Student: The target is prefoldin subunit beta from a Thorarchaeota archaeon: MAQRLPPALEQEIQRFEALRREHETYQMMLQTLQNELSELKDTLEELGKQPDSTVTFKTIGQIMFRTEKAKLTEEMQDREKSIELRLGTLSKKREAVEAKLKELQAKIQIELGKANPRLQ

The starting binder is: SRFRRRLARAYGRMSPEQKRAFRRAIRRLAPFFDSPEELREWLERHEELVIAALSGRDPAARMFFEALA

The predicted pose of the binder on its target:
């Protein structure tokens, strides 16, 4: 441990590290959902180019089931809306963590200046 | 050690300006430690934050070192 660091500054640094890890988690979750959304949108675009009579299948586990293009399209559109809602929620959580990180950045800068106001 | 190798690699990829900023941060931290060895051990305990900041890929890690510099 740093023997001369003020305990309050050590606590703020530990809080910053925890918030950084939380921010990284939201970033990773958002990236995963964005990738899934992109793939879903590409699939819907391609499906829309096919004739309405196109034979389509959906996979459940290891089994493929024949399904109607219209029904598959609706299910995929519902999933698209669900992913978009989750993205919005997670983005707001990431923004809240970013605000806390900025607050802590300012506190750490101030506390470091108090503990060592004159650096040579 | 693994930390020393990661640090050397990350430091080597830094621009001259980034190196100056890192050295400023180290200079500001040094008075709080009894020896350079204690400071290195403290940096090692915070390895992921330190390496993330030096790599430039983590905005939050950069914010931390900006507060020090």
């Amino acid at each position: 441990m740093a023997q001369r660091l003020p305990p309050a500054l050590e606590q703020e640094i530990q809080r910053f590290e925890a918030l950084r890890r939380e921010h990284e988690t939201y970033q990773m979750m958002l990236q995963t959902l964005q990738n899934e959304l992109s793939e879903l949108k590409d699939t819907l675009e391609e499906l829309g180019k096919q004739p309405d009579s196109t034979v389509t299948f959906k996979t459940i586990g290891q089994i493929m089931f024949r399904t109607e293009k219209a029904k598959l399209t609706e299910e995929m559109q519902d999933r698209e809306k669900s992913i978009e809602l989750r993205l919005g929620t997670l983005s707001k959580k990431r923004e809240a963590v970013e605000a806390k990180l900025k607050e802590l950045q300012a506190k750490i800068q101030i506390e470091l200046g108090k503990a060592n106001p004159r650096l040579q | 050690s693994r930390f020393r190798r990661r640090l050397a690699r990350a430091y080597g990829r830094m621009s001259p300006e980034q190196k100056r900023a890192f050295r400023r941060a180290i200079r500001r931290l040094a008075p709080f430690f009894d020896s350079p060895e204690e400071l290195r051990e403290w940096l090692e305990r915070h390895e992921e934050l330190v390496i993330a900041a030096l790599s430039g890929r983590d905005p939050a890690a950069r914010m931390f070192f900006e507060a020090l510099a």

All structures and changes in binding discussed here are computed, not measured.

Does Glu66Gln lose or gain affinity relative to the starting binder?

Tutor: Neither, by prediction. The binder's Glu66, in helix 4, hydrogen-bonds to target Gln105, whereas glutamine only grazes it. That bond seems to contribute little, and the starting binder remains the incumbent.

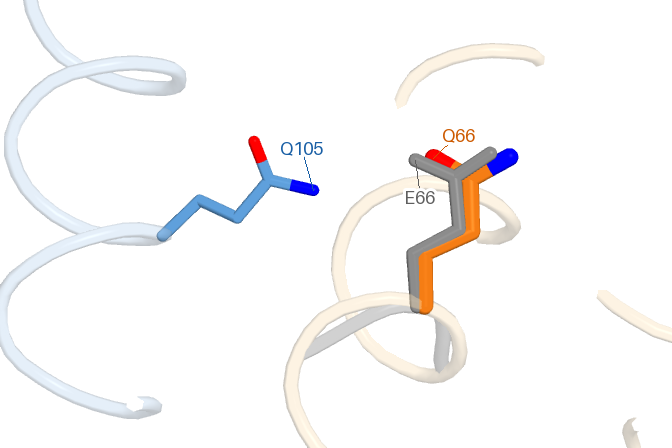
Glu66Gln beside target Gln105, with the old side chain gray, the new one orange and target residues blue. Dashes in these pictures mark polar contacts in a single prediction; the text follows the consensus of the predictions, so the two can differ.

Student: What is your verdict on Leu49His: a help, a hindrance or neither?

Tutor: A severe predicted hindrance. Leu49, in the binder's helix 3, rests against target Glu17, and with histidine there is no reliable bound arrangement. The spot may need leucine's particular nonpolar shape, which a polar ring cannot supply.

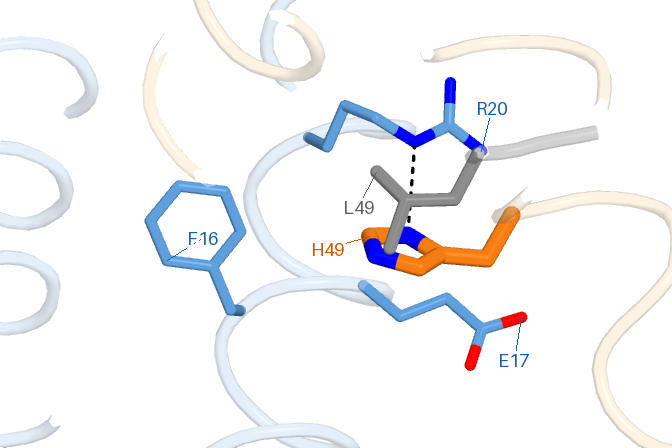
Leu49His with target Phe16, Glu17 and Arg20.

Student: What would you anticipate from Arg28Phe/Pro31Gln/Leu49Glu?

Tutor: A steep decline in predicted binding, with no trustworthy placement on the target. In the incumbent's helix 2, Arg28 lies against target Leu112 and Leu119, and Pro31 makes a backbone hydrogen bond to target Arg4. Glutamate at 49 could be repelled by target Glu17, but the three substitutions cannot be judged separately.

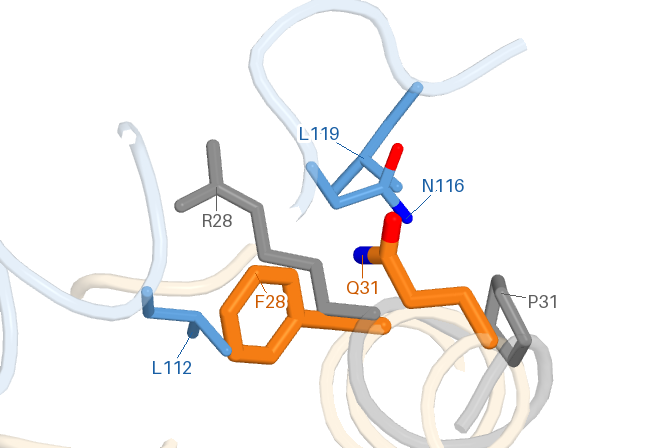
Arg28Phe/Pro31Gln overlaid on the incumbent's pose, with target Leu112, Asn116 and Leu119.

Student: Would Pro16Gly/Glu48Leu/Leu54Met be preferred over the incumbent?

Tutor: Yes, it is predicted to bind better and becomes the incumbent. Binder positions 16 and 54 have no lasting target contact before or after, and either residue at 48 just brushes target Arg20. Elsewhere, the binder's Leu49 gains packing against target Phe16, while its Phe32 loses target Pro6 and its Phe64 loses target Ile108. The benefit may be indirect, and no single substitution can claim it.

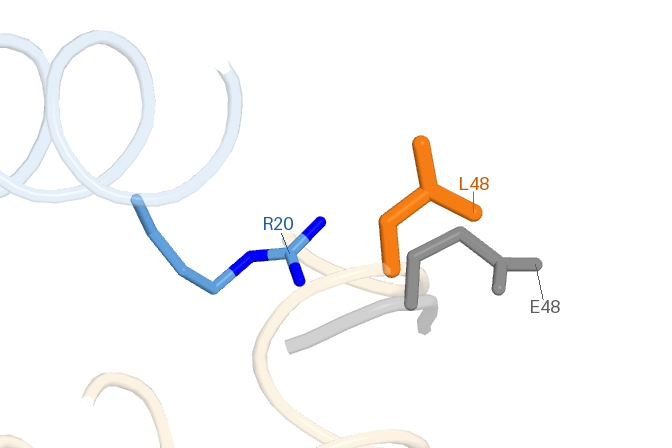
Glu48Leu beside target Arg20.

Student: What affinity change is expected for Asp58Ala/Met63Arg?

Tutor: A large predicted decrease, with no dependable pose. The binder's loop residue Asp58 forms a salt bridge with target Arg20, though it also sits near the like-charged target Glu24. Met63, in helix 4, nestles against target Leu101, Lys102 and Gln105. Alanine cannot make the bridge, and arginine would bring positive charge toward Lys102, so either could be responsible.

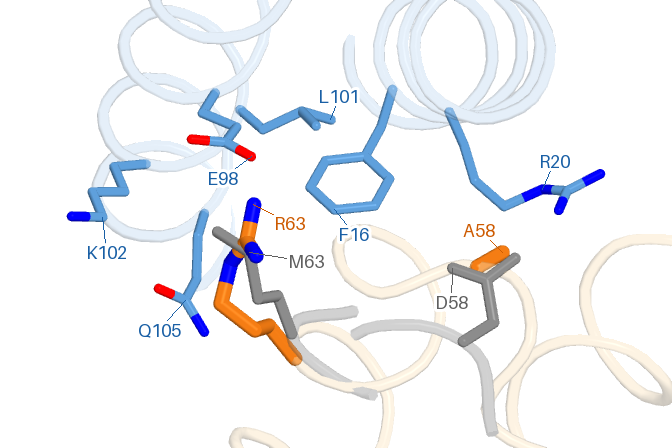
Asp58Ala/Met63Arg overlaid on the incumbent's pose, with target residues including Arg20, Leu101, Lys102 and Gln105.

Student: Does Asp34Glu/Trp42Lys/Ala67Asp gain or lose affinity?

Tutor: It loses heavily in the prediction, and its placement becomes uncertain. The incumbent's Asp34, in a loop, pairs with target Arg4. Its Trp42, in helix 3, hydrogen-bonds to target Gln3 and Glu10 and covers Leu5 and Ile13. Its Ala67, in helix 4, fits against target Gln105, Ile108 and Gln109. Putting charges into these two packed sites is plausibly costly, though neither is tested alone.

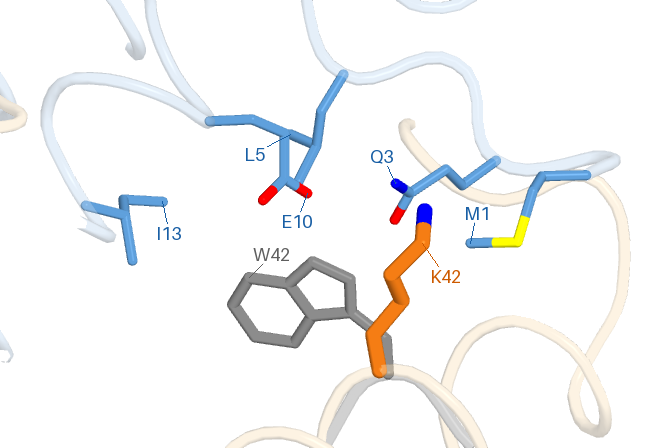
Trp42Lys overlaid on the incumbent's pose, with target Met1, Gln3, Leu5, Glu10 and Ile13.

Student: Is Leu49Phe/Phe64Ile a help or a hindrance?

Tutor: A major hindrance, as modelled, leaving no credible complex. The binder's Leu49 touches target Phe16 and Glu17, and its Phe64, in helix 4, touches target Ile13 and Phe16. Both replacements are hydrophobic, so I infer that shape matters around the target's Phe16.

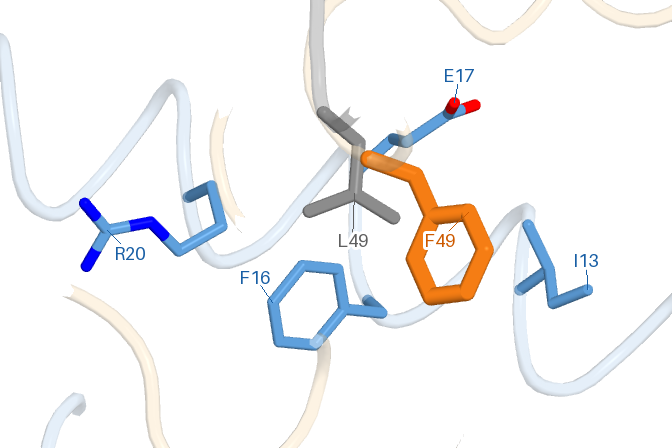
Leu49Phe with target Ile13, Phe16, Glu17 and Arg20.

Student: What outcome would you anticipate for Glu41Arg/Phe65Leu?

Tutor: A predicted improvement, making this the incumbent. Neither position, in helices 3 and 4 respectively, holds a steady target contact before or after. The binder's Arg45 stops touching target Met1, and its Asp58 is no longer close to target Glu24. Less repulsion there might help, but the contacts offer no firm explanation.

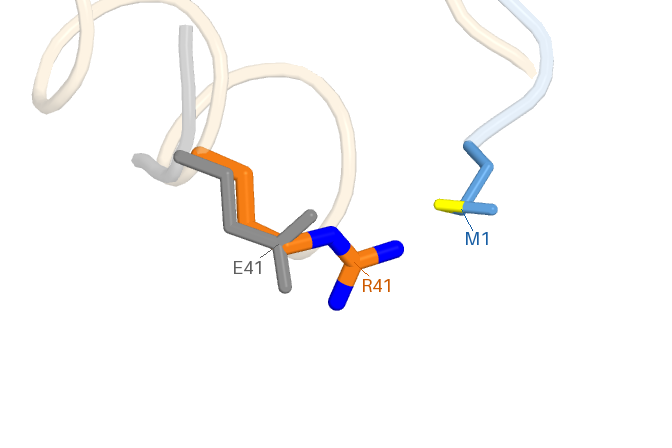
Glu41Arg with target Met1.

Student: Would Ala61Gly be preferred over the incumbent?

Tutor: Yes, its computed binding is better, and it is carried forward. Ala61, in helix 4, skims target Arg20, while glycine has no persistent contact. Yet the binder's Ala52 now meets target Arg20, its Pro59 meets target His23, and its Ala60 meets target Phe16. Removing a methyl group may let the neighbors settle closer.

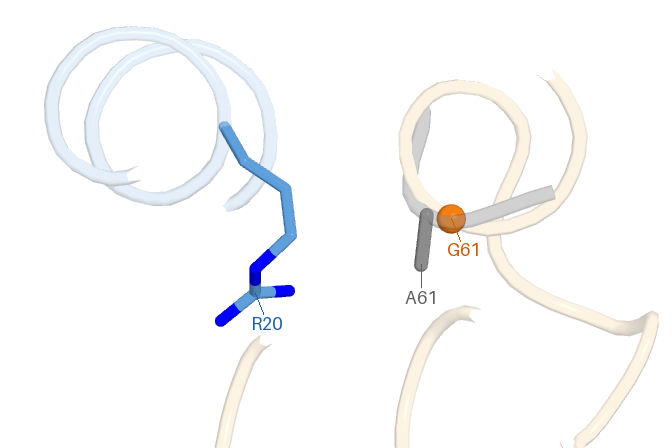
Ala61Gly beside target Arg20.

Student: What is the expected change for Ala60Phe/Leu68Met?

Tutor: A sharp decrease in predicted affinity. In helix 4, Ala60 tucks against target Phe16, Arg20 and Leu101. Phenylalanine keeps Leu101 but trades the others for His23 and Glu98. Met68 leans on target Leu112, which Leu68 hardly reached. The binder also loses its Pro59 contact with target His23, its Met63 contact with Leu101 and its Glu66 bond to Gln105. The ring may wedge the helix out of place, though Met68 could contribute.

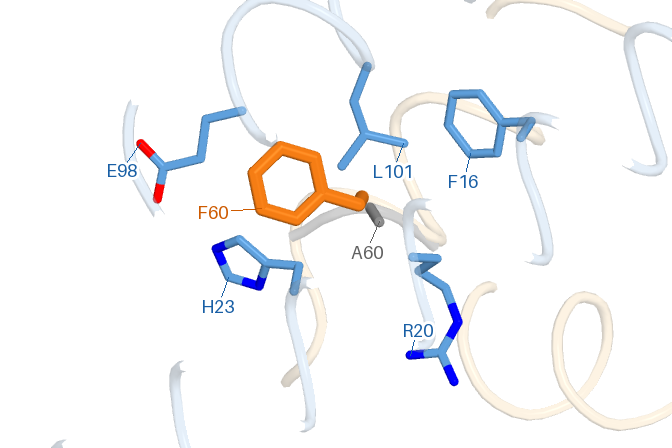
Ala60Phe with target Phe16, Arg20, His23, Glu98 and Leu101.

Student: Does Pro31Tyr/Asp34Tyr/Asp58Tyr lose or gain affinity?

Tutor: It is predicted to lose a great deal, and no convincing pose emerges. Tyrosines cannot replace the aspartates' salt bridges to target Arg4 and Arg20. A bulky ring also takes the place of the binder's Pro31, which sits against target Pro117. The lost charge pairing is a likely factor.

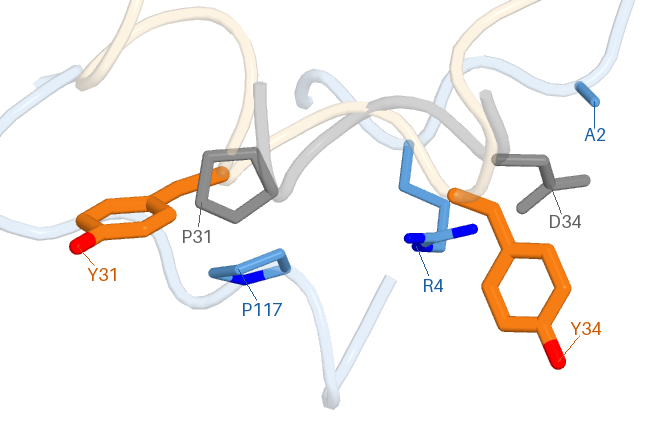
Pro31Tyr/Asp34Tyr overlaid on the incumbent's pose, with target Ala2, Arg4 and Pro117.

Student: And your verdict on Asp34Glu/Asp58Ser/Pro59Asp?

Tutor: A strong predicted hindrance, without a well-defined complex. Glutamate lengthens the side chain paired with target Arg4, serine removes the charge facing target Arg20, and aspartate replaces the proline resting on target His23. Moving the acid from 58 to 59 does not appear to compensate, at least alongside Asp34Glu.

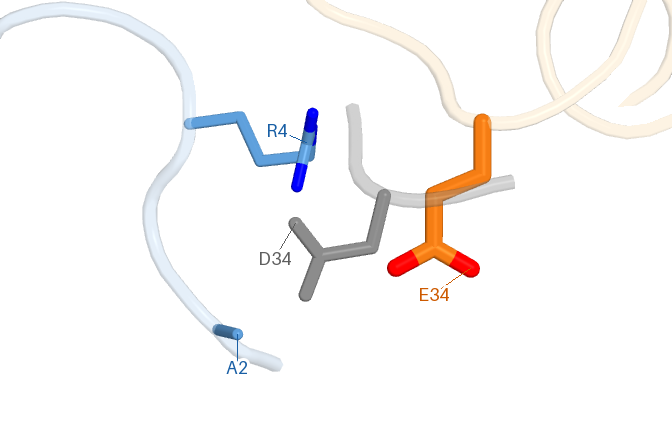
Asp34Glu with target Ala2 and Arg4.

Student: What would you anticipate with Phe32Met/Leu49Phe/Ala67Asp?

Tutor: A large predicted decline, with the binding position unresolved. The binder's Phe32, in helix 2, makes a backbone hydrogen bond with target Arg4 and lies among Leu5, Pro6, Leu112, Ala115 and Pro117. Flexible methionine may fill that space less well, but the added bulk at 49 and the charge near target Ile108 are also suspects.

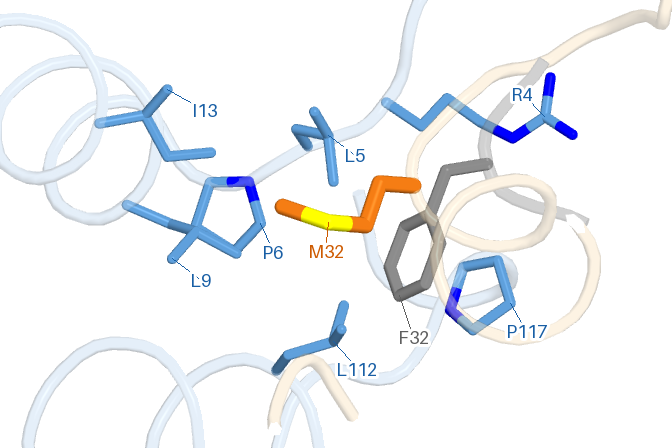
Phe32Met overlaid on the incumbent's pose, with target residues including Arg4, Leu5, Pro6, Leu112 and Pro117.

Student: Would Leu29Ala/Leu49Lys be preferred for engaging the target?

Tutor: No, the incumbent is predicted to bind far better, and the variant finds no settled pose. Leu29, in helix 2, only brushes target Leu5 and Leu112, though it may support the binder's fold. Lysine at 49 might seem a partner for target Glu17, but it would bring charge to the target's Phe16 and near its Arg20. The result fits a need for leucine, without isolating it.

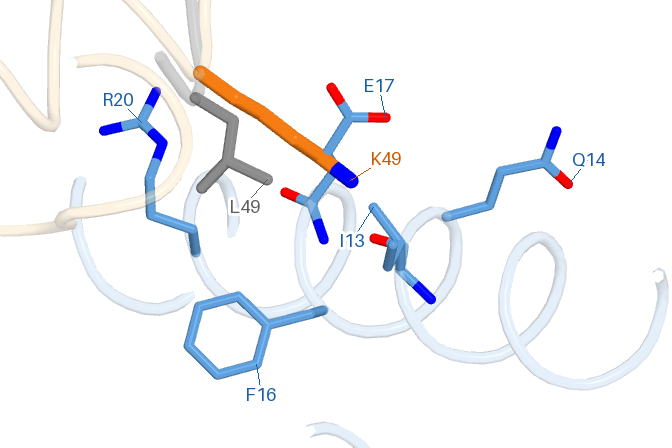
Leu49Lys overlaid on the incumbent's pose, with target Ile13, Gln14, Phe16, Glu17 and Arg20.

Student: What affinity change do you expect for Asp34Glu/Leu49Phe?

Tutor: A large computed decrease. Glu34 keeps its charge but loses the salt bridge, scarcely reaching target Arg4. Phe49 retains target Phe16 and Glu17 and adds Arg20, yet the binder's Pro59 and Ala60 lose target His23 and Phe16, respectively. Both larger side chains may disturb a close fit.

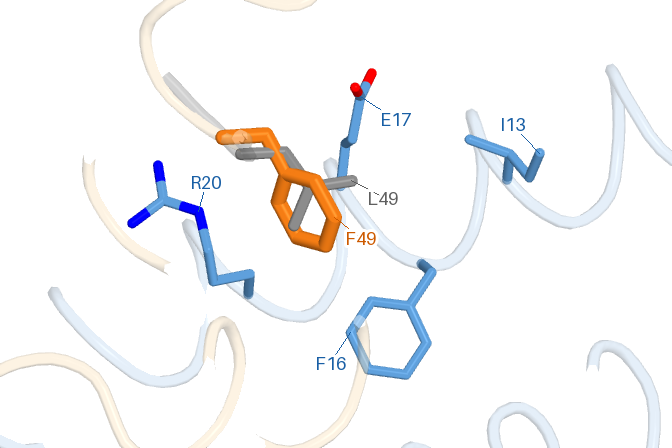
Leu49Phe with target Ile13, Phe16, Glu17 and Arg20.

Student: Does Leu48Glu gain or lose affinity?

Tutor: Neither, according to the prediction, so the incumbent keeps Leu48. Both residues make only glancing contact with target Arg20, although the binder's Asp58 again approaches target Glu24. Since this restores the original residue, Glu48Leu probably does not account for the earlier gain by itself.

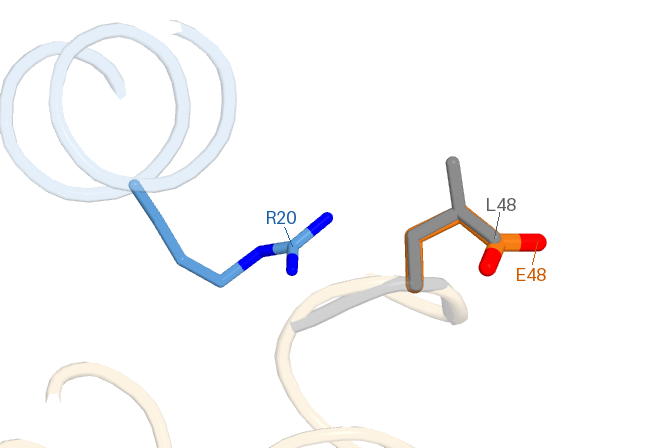
Leu48Glu beside target Arg20.

Student: How do you judge Phe64Ile/Glu66Val: help, hindrance or neither?

Tutor: A serious predicted hindrance, with no reliable docking. The binder gives up the ring lying on target Ile13 and Phe16, and the hydrogen bond to target Gln105. Glu66Gln lost that bond at no clear cost, which casts suspicion on Phe64Ile. However, both new residues branch near the backbone and could weaken helix 4.

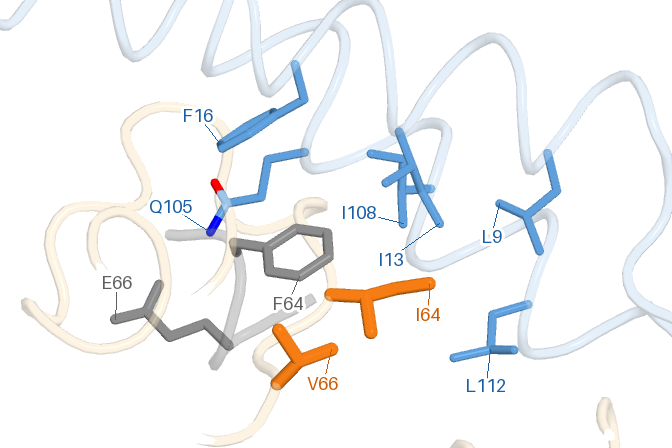
Phe64Ile/Glu66Val overlaid on the incumbent's pose, with target residues including Ile13, Phe16 and Gln105.

Student: What outcome would you anticipate for Phe32Met/Glu38Lys/Phe64Leu?

Tutor: A decline in predicted binding. Met32 keeps the backbone bond to target Arg4 and adds one to Leu5, but its packing shifts from Arg4, Pro6 and Pro117 toward Leu9 and Asn116. Lys38, in helix 3, only skims target Ala2, where Glu38 rested. Leu64 holds target Phe16 but loses Ile13. The binder's Arg28 gains a backbone bond to target Asn116, while its Phe33 leaves target Leu5. The new bonds seem not to repay the lost packing.

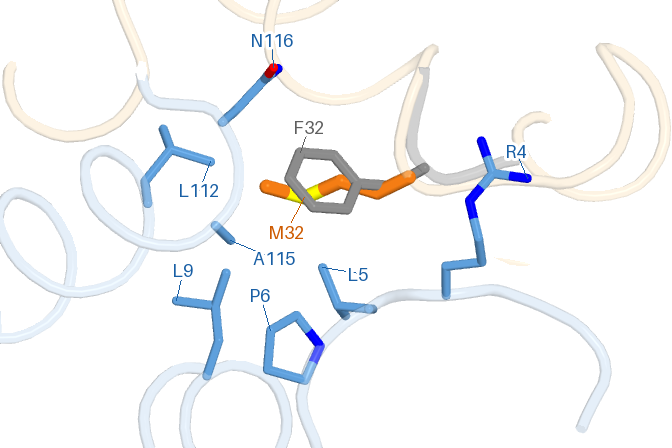
Phe32Met with target Arg4, Leu5, Pro6, Leu9, Leu112, Ala115 and Asn116.

Student: Which design is best overall?

Tutor: The one carrying Pro16Gly/Glu41Arg/Glu48Leu/Leu54Met/Ala61Gly/Phe65Leu, predicted to bind far better than the start, with a confidently modelled interface: SRFRRRLARAYGRMSGEQKRAFRRAIRRLAPFFDSPEELRRWLERHELLVIAAMSGRDPAGRMFLEALA

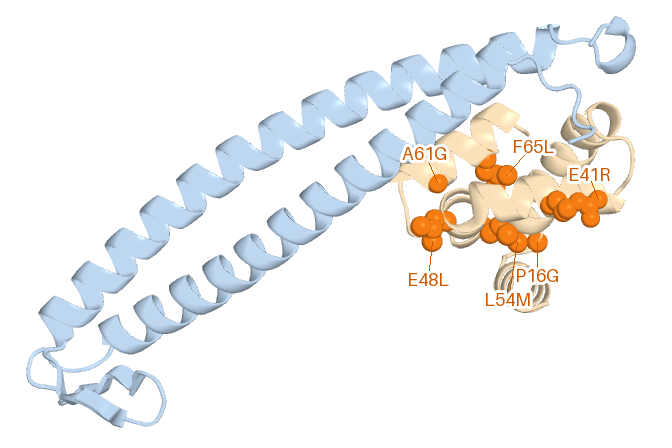
The whole final complex, with the target pale blue, the binder pale orange and side chains that differ from the start as orange spheres.

Student: What does this target want from a binder?

Tutor: The predictions favor closely fitted hydrophobic side chains flanked by charge pairs. That means aromatic rings at binder positions 32, 42 and 64, covering the target's Leu5, Ile13, Phe16 and Leu112. It also means Leu49 against target Phe16 and Glu17, Met63 against target Leu101, and small residues at 60 and 67. The binder's short acids, Asp34 and Asp58, pair with target Arg4 and Arg20. Its His46 hydrogen-bonds to target Glu17, though that position is untested.

The predictions disfavor charge or extra bulk in the snug sites, smaller replacements for the rings, and lengthening or removing those aspartates. Much of this is inferred from combined substitutions, with Leu49 the best supported. Position 48 accepts leucine or glutamate, and 66 glutamate or glutamine. The predicted gains come from the rim or beyond it, most clearly from glycine at 61, so the favored approach is to keep the central contacts and adjust their surroundings.